Nanobody design against a Lentisphaerota carrier domain

The binder covers a largely hydrophobic helical face and its flanking loops, edged with polar and charged side chains, on a carrier domain-containing protein from Lentisphaerota. None of these binders has been made or assayed, so every structure and outcome here is computed.

Target sequence, possibly one domain of the full protein: MENPTADQVKAWLLEEISAITGTDAKLIDPSHSLSQNGISSMGFVELLIGISREFKIELLNSELSASDVASIDAFAAKIARTGS

Starting nanobody: QVQLVESGGGSVQAGGSLRLSCAASGRLFNASVRAWFRQAPGKERENVAVILLKSGLTYYAESVKGRFTISRDNAKNTVYLQMNSLKPEDTAVYYCAAIDFIYSDEDGVEPEFYWGQGTQVTVSS

This is the structural model for those sequences.
Amino acid sequence: MENPTADQVKAWLLEEISAITGTDAKLIDPSHSLSQNGISSMGFVELLIGISREFKIELLNSELSASDVASIDAFAAKIARTGS
Amino acid sequence: QVQLVESGGGSVQAGGSLRLSCAASGRLFNASVRAWFRQAPGKERENVAVILLKSGLTYYAESVKGRFTISRDNAKNTVYLQMNSLKPEDTAVYYCAAIDFIYSDEDGVEPEFYWGQGTQVTVSS
């Protein structure tokens, strides 16, 4: 997916985090961080791989800040901006 | 070519501390993720901690949260693992890893792991 909106990225993230953690996507709180929603160290690497494949971006070469990963909402916005 | 060299392993009594170092060669390709793994005898290698070199963001395995800290010194091309409040169950060979993501239009993204030779940590009761 190229040039995704933040809402499209958020929907994708909720499903991917659900798959990684085994948590129902409806129970994932987008106002909470990746860690608060159950993403461990290796789960984070898996998530980065998935983002790069789905949105055709090299997220690991971009600047990520603590605020960018402070919530799924913030992360989705960062991914959408990087894809533009 | 990537080379990773661990140091700082050794023996310590329970409750003690050790600091591991992992120096990377100056020929690092696009390997922006560093990690520590460990392998106890008879067990599978498990991830302990991850750091993104650009941002400094860190993630930990639940078993070490609050006791272990991964950090970096980008000027020295080195990452560290500070291990506090050590327990006998932390006894393992600790491996430094670098993870490169190989991007291609046709194959997508493939992770490639580079490993050090490992350093022994032994925690006696």

Residues are numbered sequentially along each chain, without an antibody numbering scheme. At the start, the binder's CDR2 lies across target S41, F44, V45, N61, L64 and V69, while CDR3 meets target I49, S52, R53, E58 and L60. Each trial mutates the template, meaning the best design so far, and is compared with it. All mutations are in the binder.

Trial 1. N30→S with L57→F is predicted to boost binding. In CDR2, L57 reaches only target V69, whereas phenylalanine also touches target F44 and L64, plausibly because its larger ring spans this hydrophobic patch. Binder Y59 gains a hydrogen bond to the backbone of target S35. In CDR1, N30 only grazes target N61 and serine makes no lasting contact. The ring is the likelier contributor, though it is not tested alone. Both mutations enter the template.

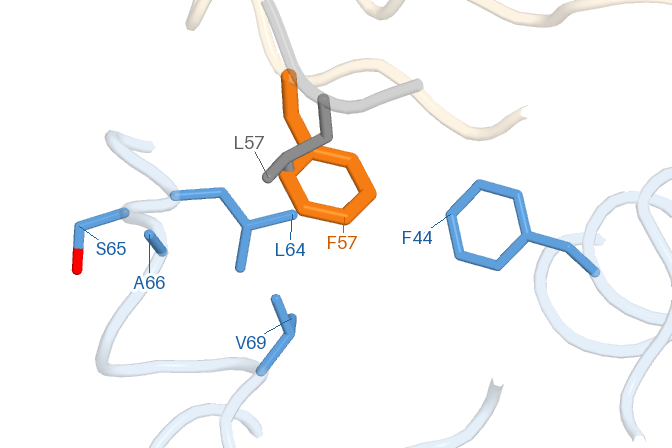
L57→F beside target F44, L64 and V69, with the old side chain in gray, the new one in orange and target residues in blue. Throughout, dashed lines are the polar contacts of just the one model drawn; only those that persist from model to model count as bonds in the text.

Trial 2. Combining L52→V and Y59→L gives a poorer predicted binder. Valine keeps the CDR2 contact with target L60 and adds target F44. Leucine at 59 still lies against target S40, S41 and F44, but lacks the hydroxyl that lets tyrosine hydrogen-bond to the backbone of target S35 and I39. The shorter, wholly nonpolar side chain may suit this loop less well, although the valine could share the cost. The template stands.

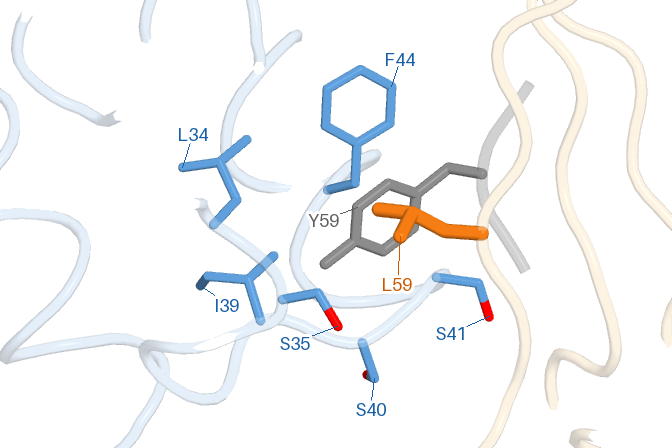
Y59→L near target S35, I39, S41 and F44.

Trial 3. With T58→A and D107→G, the design is more likely to bind, by the model. Position 58 in CDR2 has no stable target contact either way. D107 in CDR3 has none either, while glycine comes just within reach of target R53 and K56. Elsewhere, binder V50 picks up target V45 and binder F101 picks up target L48. Glycine's backbone freedom may help CDR3 settle, but the effect could come from either site. Both are carried forward.

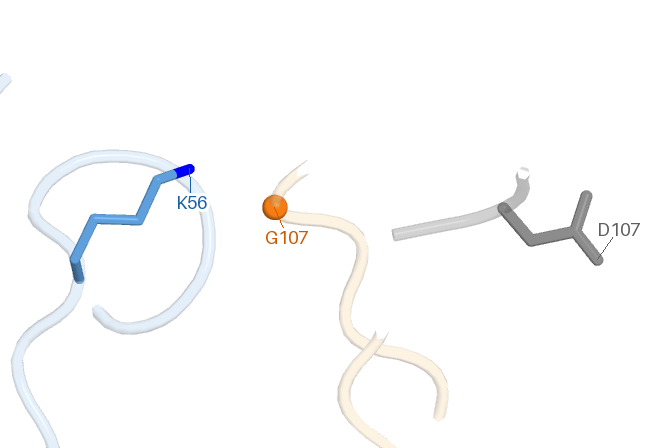
D107→G near target K56, with the old binder laid onto the new pose.

Trial 4. Predicted binding is weaker after K54→S and V109→I. Serine preserves the CDR2 contact with target N61. In CDR3, V109 rests against target I49, S52 and R53 and forms a backbone hydrogen bond to R53. Isoleucine loses that bond and only skims the helix, suggesting that even one extra carbon disturbs the fit. Neither mutation is kept.

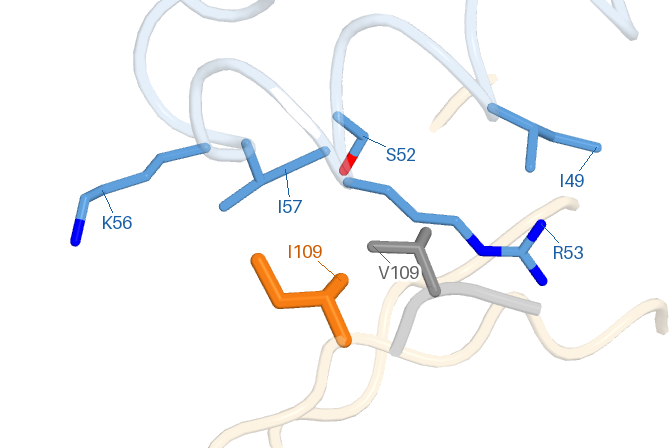
V109→I beside target I49, S52 and R53.

Trial 5. S55→L and Y59→M are predicted to be tolerated, leaving the design about level with the template. CDR2 position 55 trades target E63 and L64 for S65 and A66. Methionine loses the tyrosine's hydrogen bonds but still covers target S35, I39, S41 and F44, and binder Y60 gains a backbone-to-backbone hydrogen bond with target S41. The hydroxyl therefore seems dispensable when other contacts compensate. With no clear gain, the template stays.

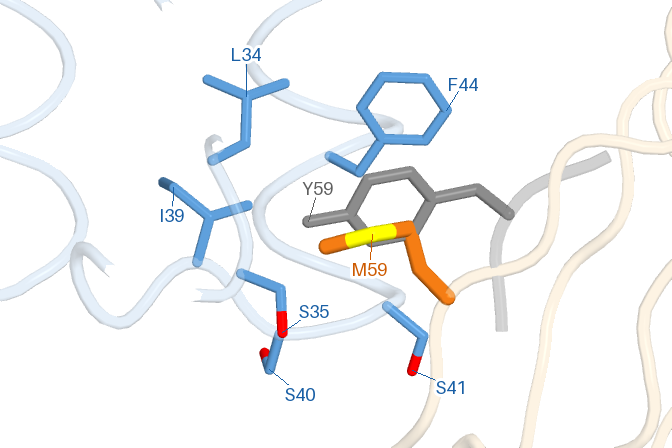
Y59→M against target S35, I39, S41 and F44.

Trial 6. The pairing of K54→S and F101→W is predicted to diminish binding. Serine adds hydrogen bonds to the backbone of target L60 and S62. In CDR3, however, F101 sits among target L48, I49 and L60, and tryptophan gives up the first two for target S52. Binder V109 also loses its hold on target R53. The larger ring may fit this hydrophobic site poorly and shift the loop. Both mutations are dropped.

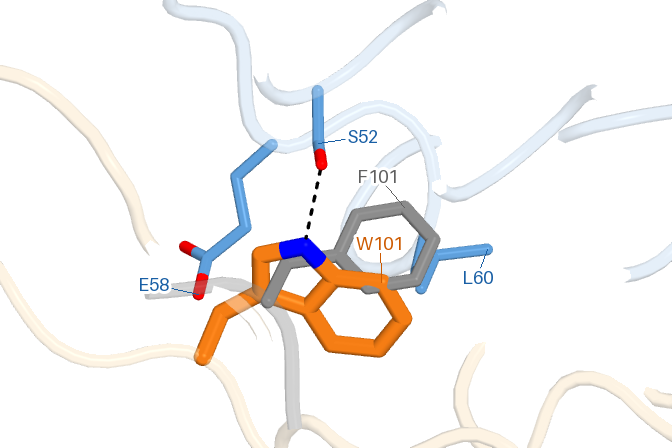
F101→W near target S52, E58 and L60, with the old binder laid onto the new pose.

Trial 7. S32→N together with K54→S makes the design less likely to bind, by the model. In CDR1, S32 only brushes target L60, whereas asparagine hydrogen-bonds to its backbone, as does the new S54. The one contact lost is between binder F101 and target L48, so the contacts explain little. Added hydrogen bonds may not repay the cost of stripping water from polar groups. K54→S has now appeared in three poorer predicted binders, though never alone. The template is unchanged.

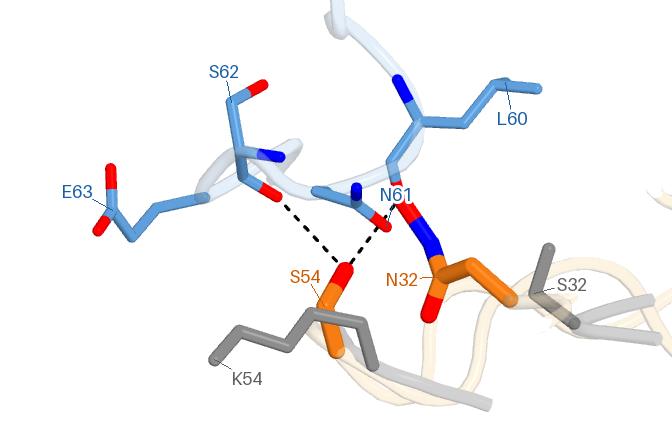
S32→N and K54→S along target L60, N61, S62 and E63.

Trial 8. F101→W and P111→A, both in CDR3, are predicted to be damaging. Tryptophan keeps target I49 and L60 this time but again misses L48. Alanine touches target I49 as proline does, yet lacks the ring that restrains the backbone. A less snug aromatic, a looser loop or both could be responsible. Neither is adopted.

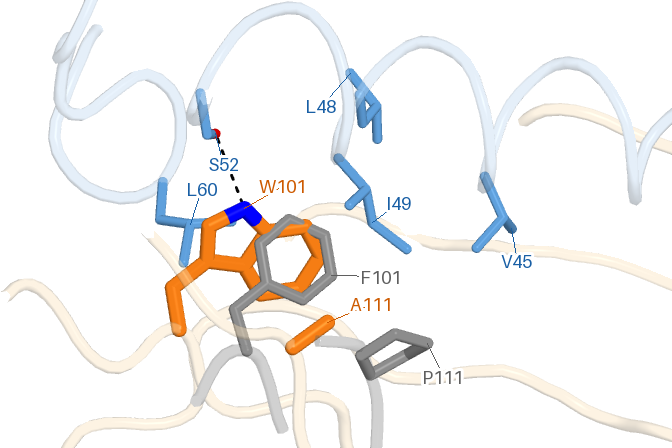
F101→W and P111→A beside target L48, I49 and L60.

Trial 9. L52→S with G107→V yields a much poorer predicted binder. The model cannot place it confidently on the target, so its new contacts are unknown. In the template, L52 lies against target L48 and L60, nonpolar partners that a small polar serine would cover poorly. Valine at 107 could also forbid a CDR3 conformation open to glycine. The template is retained.

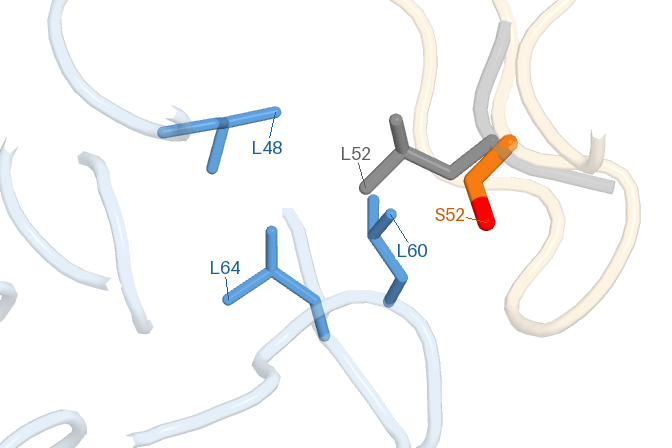
L52→S near target L48, L60 and L64, with the variant laid onto the earlier design's pose.

Trial 10. Predicted binding is far weaker with F101→D and V109→I. Aspartate loses target L48 and I49 and scarcely reaches L60, as might be expected of a short, charged side chain at a hydrophobic site. Isoleucine again loses target I49 and the backbone hydrogen bond to target R53, and binder L52 comes away from target L60. With two CDR3 footholds compromised, the pair is discarded.

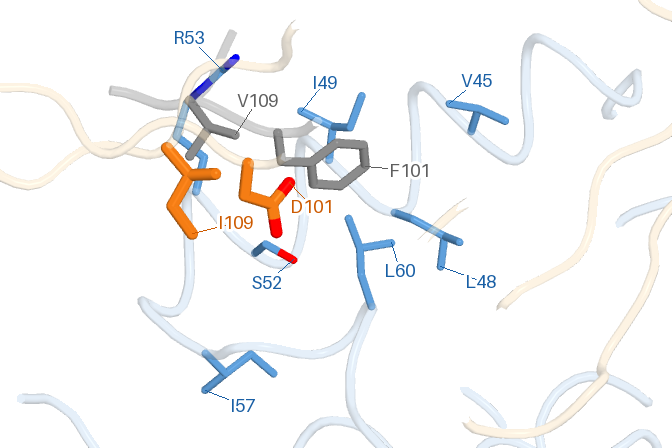
F101→D and V109→I facing target L48, I49, S52, R53 and L60.

Trial 11. L52→K and F57→I are predicted to diminish binding sharply. Lysine hydrogen-bonds to the backbone of target L60 and S62, but leaves target L48 and brings a charge in among leucines. Isoleucine retains target L64 and V69 while losing F44 and A66. Binder V33, K54 and S55 each shed a contact too. The new polar bonds appear to be a poor exchange for hydrophobic packing, and the template stays.

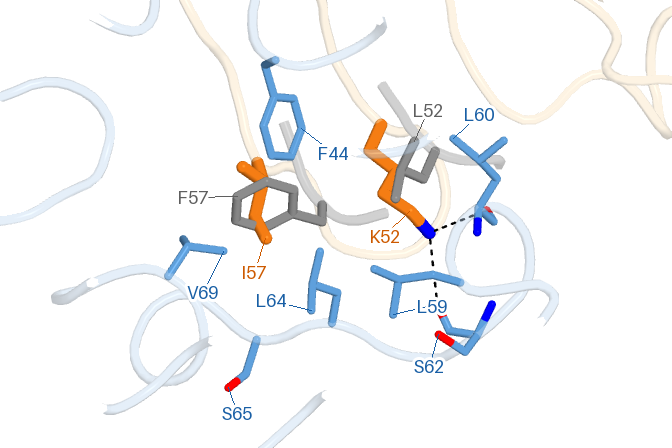
L52→K and F57→I among target F44, L60, S62, L64 and V69.

Trial 12. A design carrying S55→N and Y59→L is much less likely to bind, by the model. Asparagine gains a hydrogen bond to the backbone of target L64 but loses target E63. Leucine keeps only target S41 and F44, abandoning L34, S35, I39 and S40 along with the tyrosine's hydrogen bonds. Since methionine covers more of this loop and is tolerated in trial 5, reach may matter more here than the hydroxyl. Neither mutation goes forward.

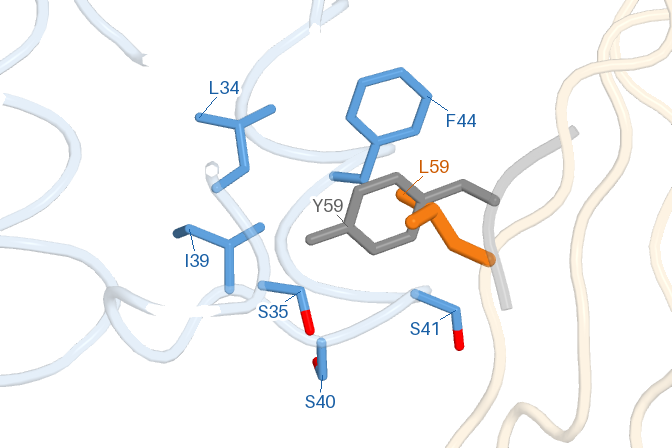
Y59→L beside the target stretch from L34 to F44.

Trial 13. L52→W plus F57→W is predicted to be severely damaging. No reliable docked arrangement emerges, so there are no new contacts to interpret. The template's L52 and F57 cover neighboring hydrophobic patches, around target L48 and L60 and around target F44, L64 and V69. Two bulky indole rings may simply overfill that space. The template stands.

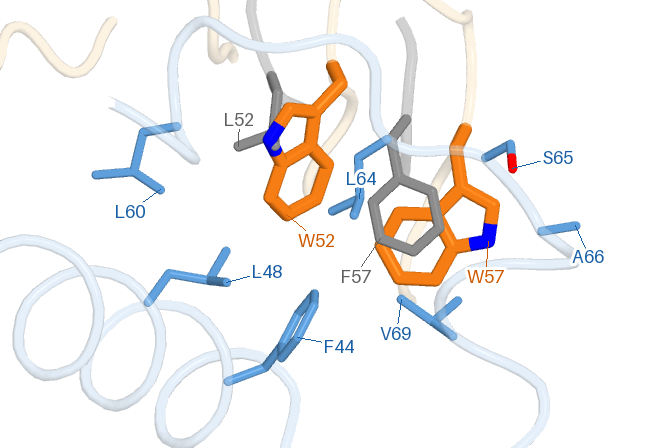
L52→W and F57→W with target F44, L48, L60, L64 and V69.

Trial 14. Predicted binding weakens with S55→G and Y103→P. Glycine loses target L64 and hardly touches target E63. In CDR3, proline gives up the tyrosine's contact with target E58 and may also reshape the backbone, since binder F101 loses target L48 and binder V109 lies less closely against target R53. Both mutations remove contact at the rim of the interface, and both are set aside.

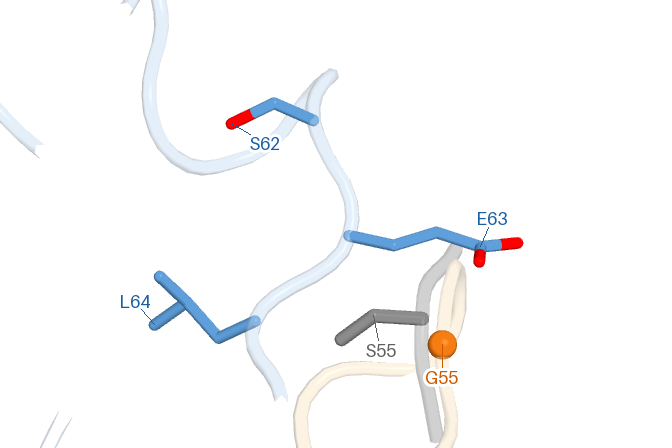
S55→G next to target S62, E63 and L64.

Trial 15. F57→E and F101→V produce a far poorer predicted binder. Of phenylalanine's partners at 57, glutamate keeps only target V69, and valine at 101 keeps only target L60. A new salt bridge between binder K54 and target E63 does not rescue the design. The likely reason is that both hydrophobic patches lose their aromatic cover, one to a charge and the other to a side chain too short to span it. The template is unchanged.

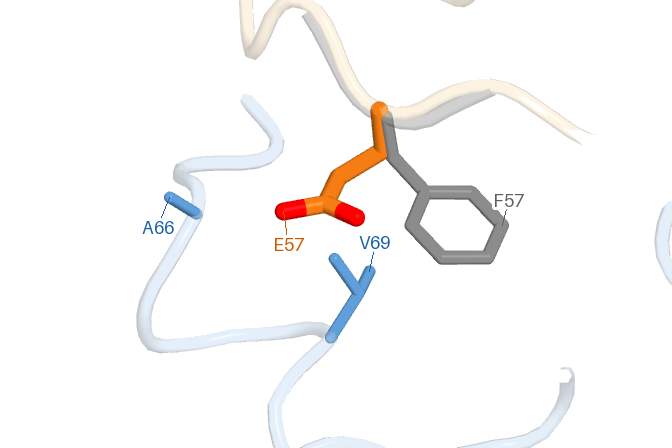
F57→E near target A66 and V69, with the old binder laid onto the new pose.

Trial 16. The conservative pair L52→I and S55→A leaves the design less likely to bind, by the model. Isoleucine meets target L48 and L60 just as leucine does, and alanine keeps target L64 while losing E63. These small differences do not clearly account for the result, though branching close to the backbone at 52 or the missing hydroxyl at 55 might contribute. Neither is kept.

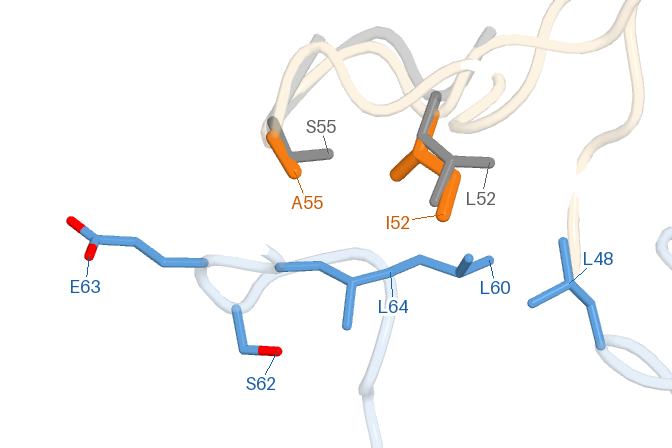
L52→I and S55→A beside target L48, L60, E63 and L64.

Trial 17. F57→W with F113→L is predicted to diminish binding greatly. Tryptophan holds target F44 and V69 but loses L64 and A66. Nearby, binder S55 leaves target L64 and binder Y59 leaves target L34 and I39, as though the larger ring displaces CDR2. In CDR3, leucine forfeits the light touch of F113 on target M42. Backbone hydrogen bonds gained at target L60 and N61 do not make up the difference, and the template stays.

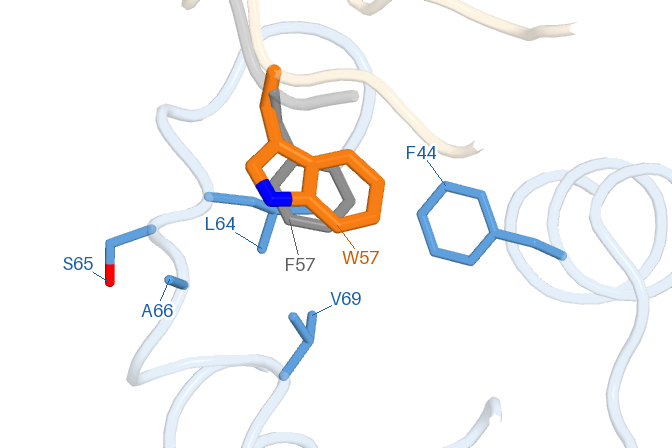
F57→W beside target F44, L64, A66 and V69.

Trial 18. After F101→R and V109→L, predicted binding is much weaker. Arginine finds no stable partner, vacating the site formed by target L48, I49 and L60, which offers nothing to balance its charge. Leucine preserves the backbone hydrogen bond to target R53 but loses valine's side-chain packing, and the salt bridge from binder E110 to target R53 disappears. CDR3 seems to lose much of its grip on the helix, and the pair is dropped.

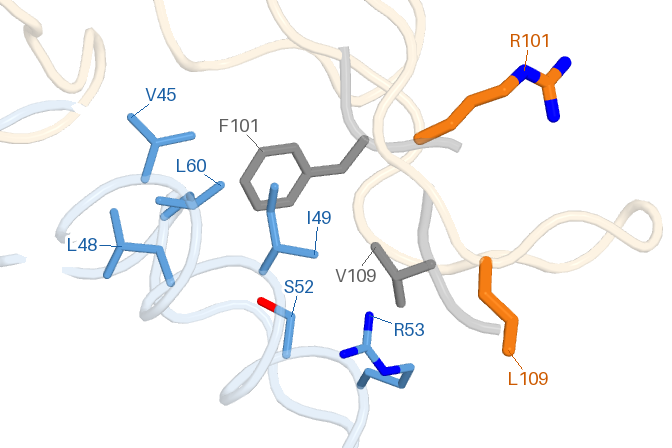
F101→R and V109→L facing target L48, I49, S52, R53 and L60.

Trial 19. V33→I with E106→D is predicted to be advantageous. In CDR1, isoleucine contacts target L60 as valine does, and its extra carbon may fill the space beside that leucine more fully. CDR3 position 106 stays acidic and has no lasting target contact in either form. Because the partners are unchanged, the source of the gain is uncertain. Both mutations join the template.

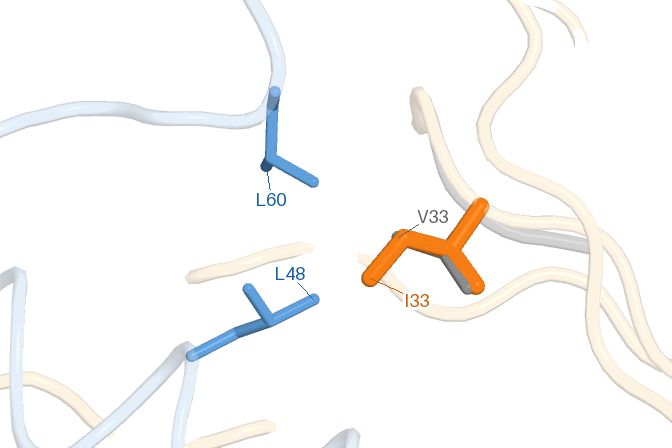
V33→I beside target L48 and L60.

The design from trial 19 is the best overall. It carries N30→S, V33→I, L57→F, T58→A, E106→D and D107→G, and is a far better predicted binder than the start, with a confidently modelled interface.

Final nanobody: QVQLVESGGGSVQAGGSLRLSCAASGRLFSASIRAWFRQAPGKERENVAVILLKSGFAYYAESVKGRFTISRDNAKNTVYLQMNSLKPEDTAVYYCAAIDFIYSDDGGVEPEFYWGQGTQVTVSS

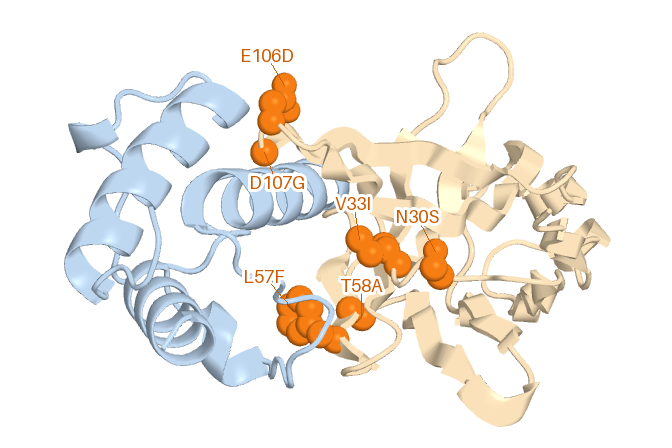
The whole final complex, with the target in pale blue, the binder in pale orange and side chains that differ from the start as orange spheres.

Because mutations come in pairs, the preference at any one position is an inference. The predictions favor closely fitted nonpolar side chains over two patches of this target. Binder F57 covers target F44, L64 and V69, while binder F101, L52 and I33 gather around target L60, with F101 also reaching target L48 and I49. Phenylalanine is favored at both 57 and 101, and leucine at 52.

Around that core, the predictions favor a long side chain at binder 59, with tyrosine hydrogen-bonding to the target loop at S35 and I39 and methionine a possible substitute. Against the helix they favor compact V109 and P111, with binder E110 pairing with target R53. Glycine is favored at 107, where the final binder's backbone hydrogen-bonds to target K56. At the rim, binder K54, S55 and Y103 are worth retaining for their contacts with target N61, E63 and E58, and binder framework residues F37, N47, E62 and K65 complete the interface at target M42, S41 and S35.

The predictions disfavor charged, smaller or tryptophan replacements at binder 52, 57 and 101, leucine at 59 and larger side chains at 109. They also disfavor trading hydrophobic packing for extra hydrogen bonds to the target backbone from L60 to L64.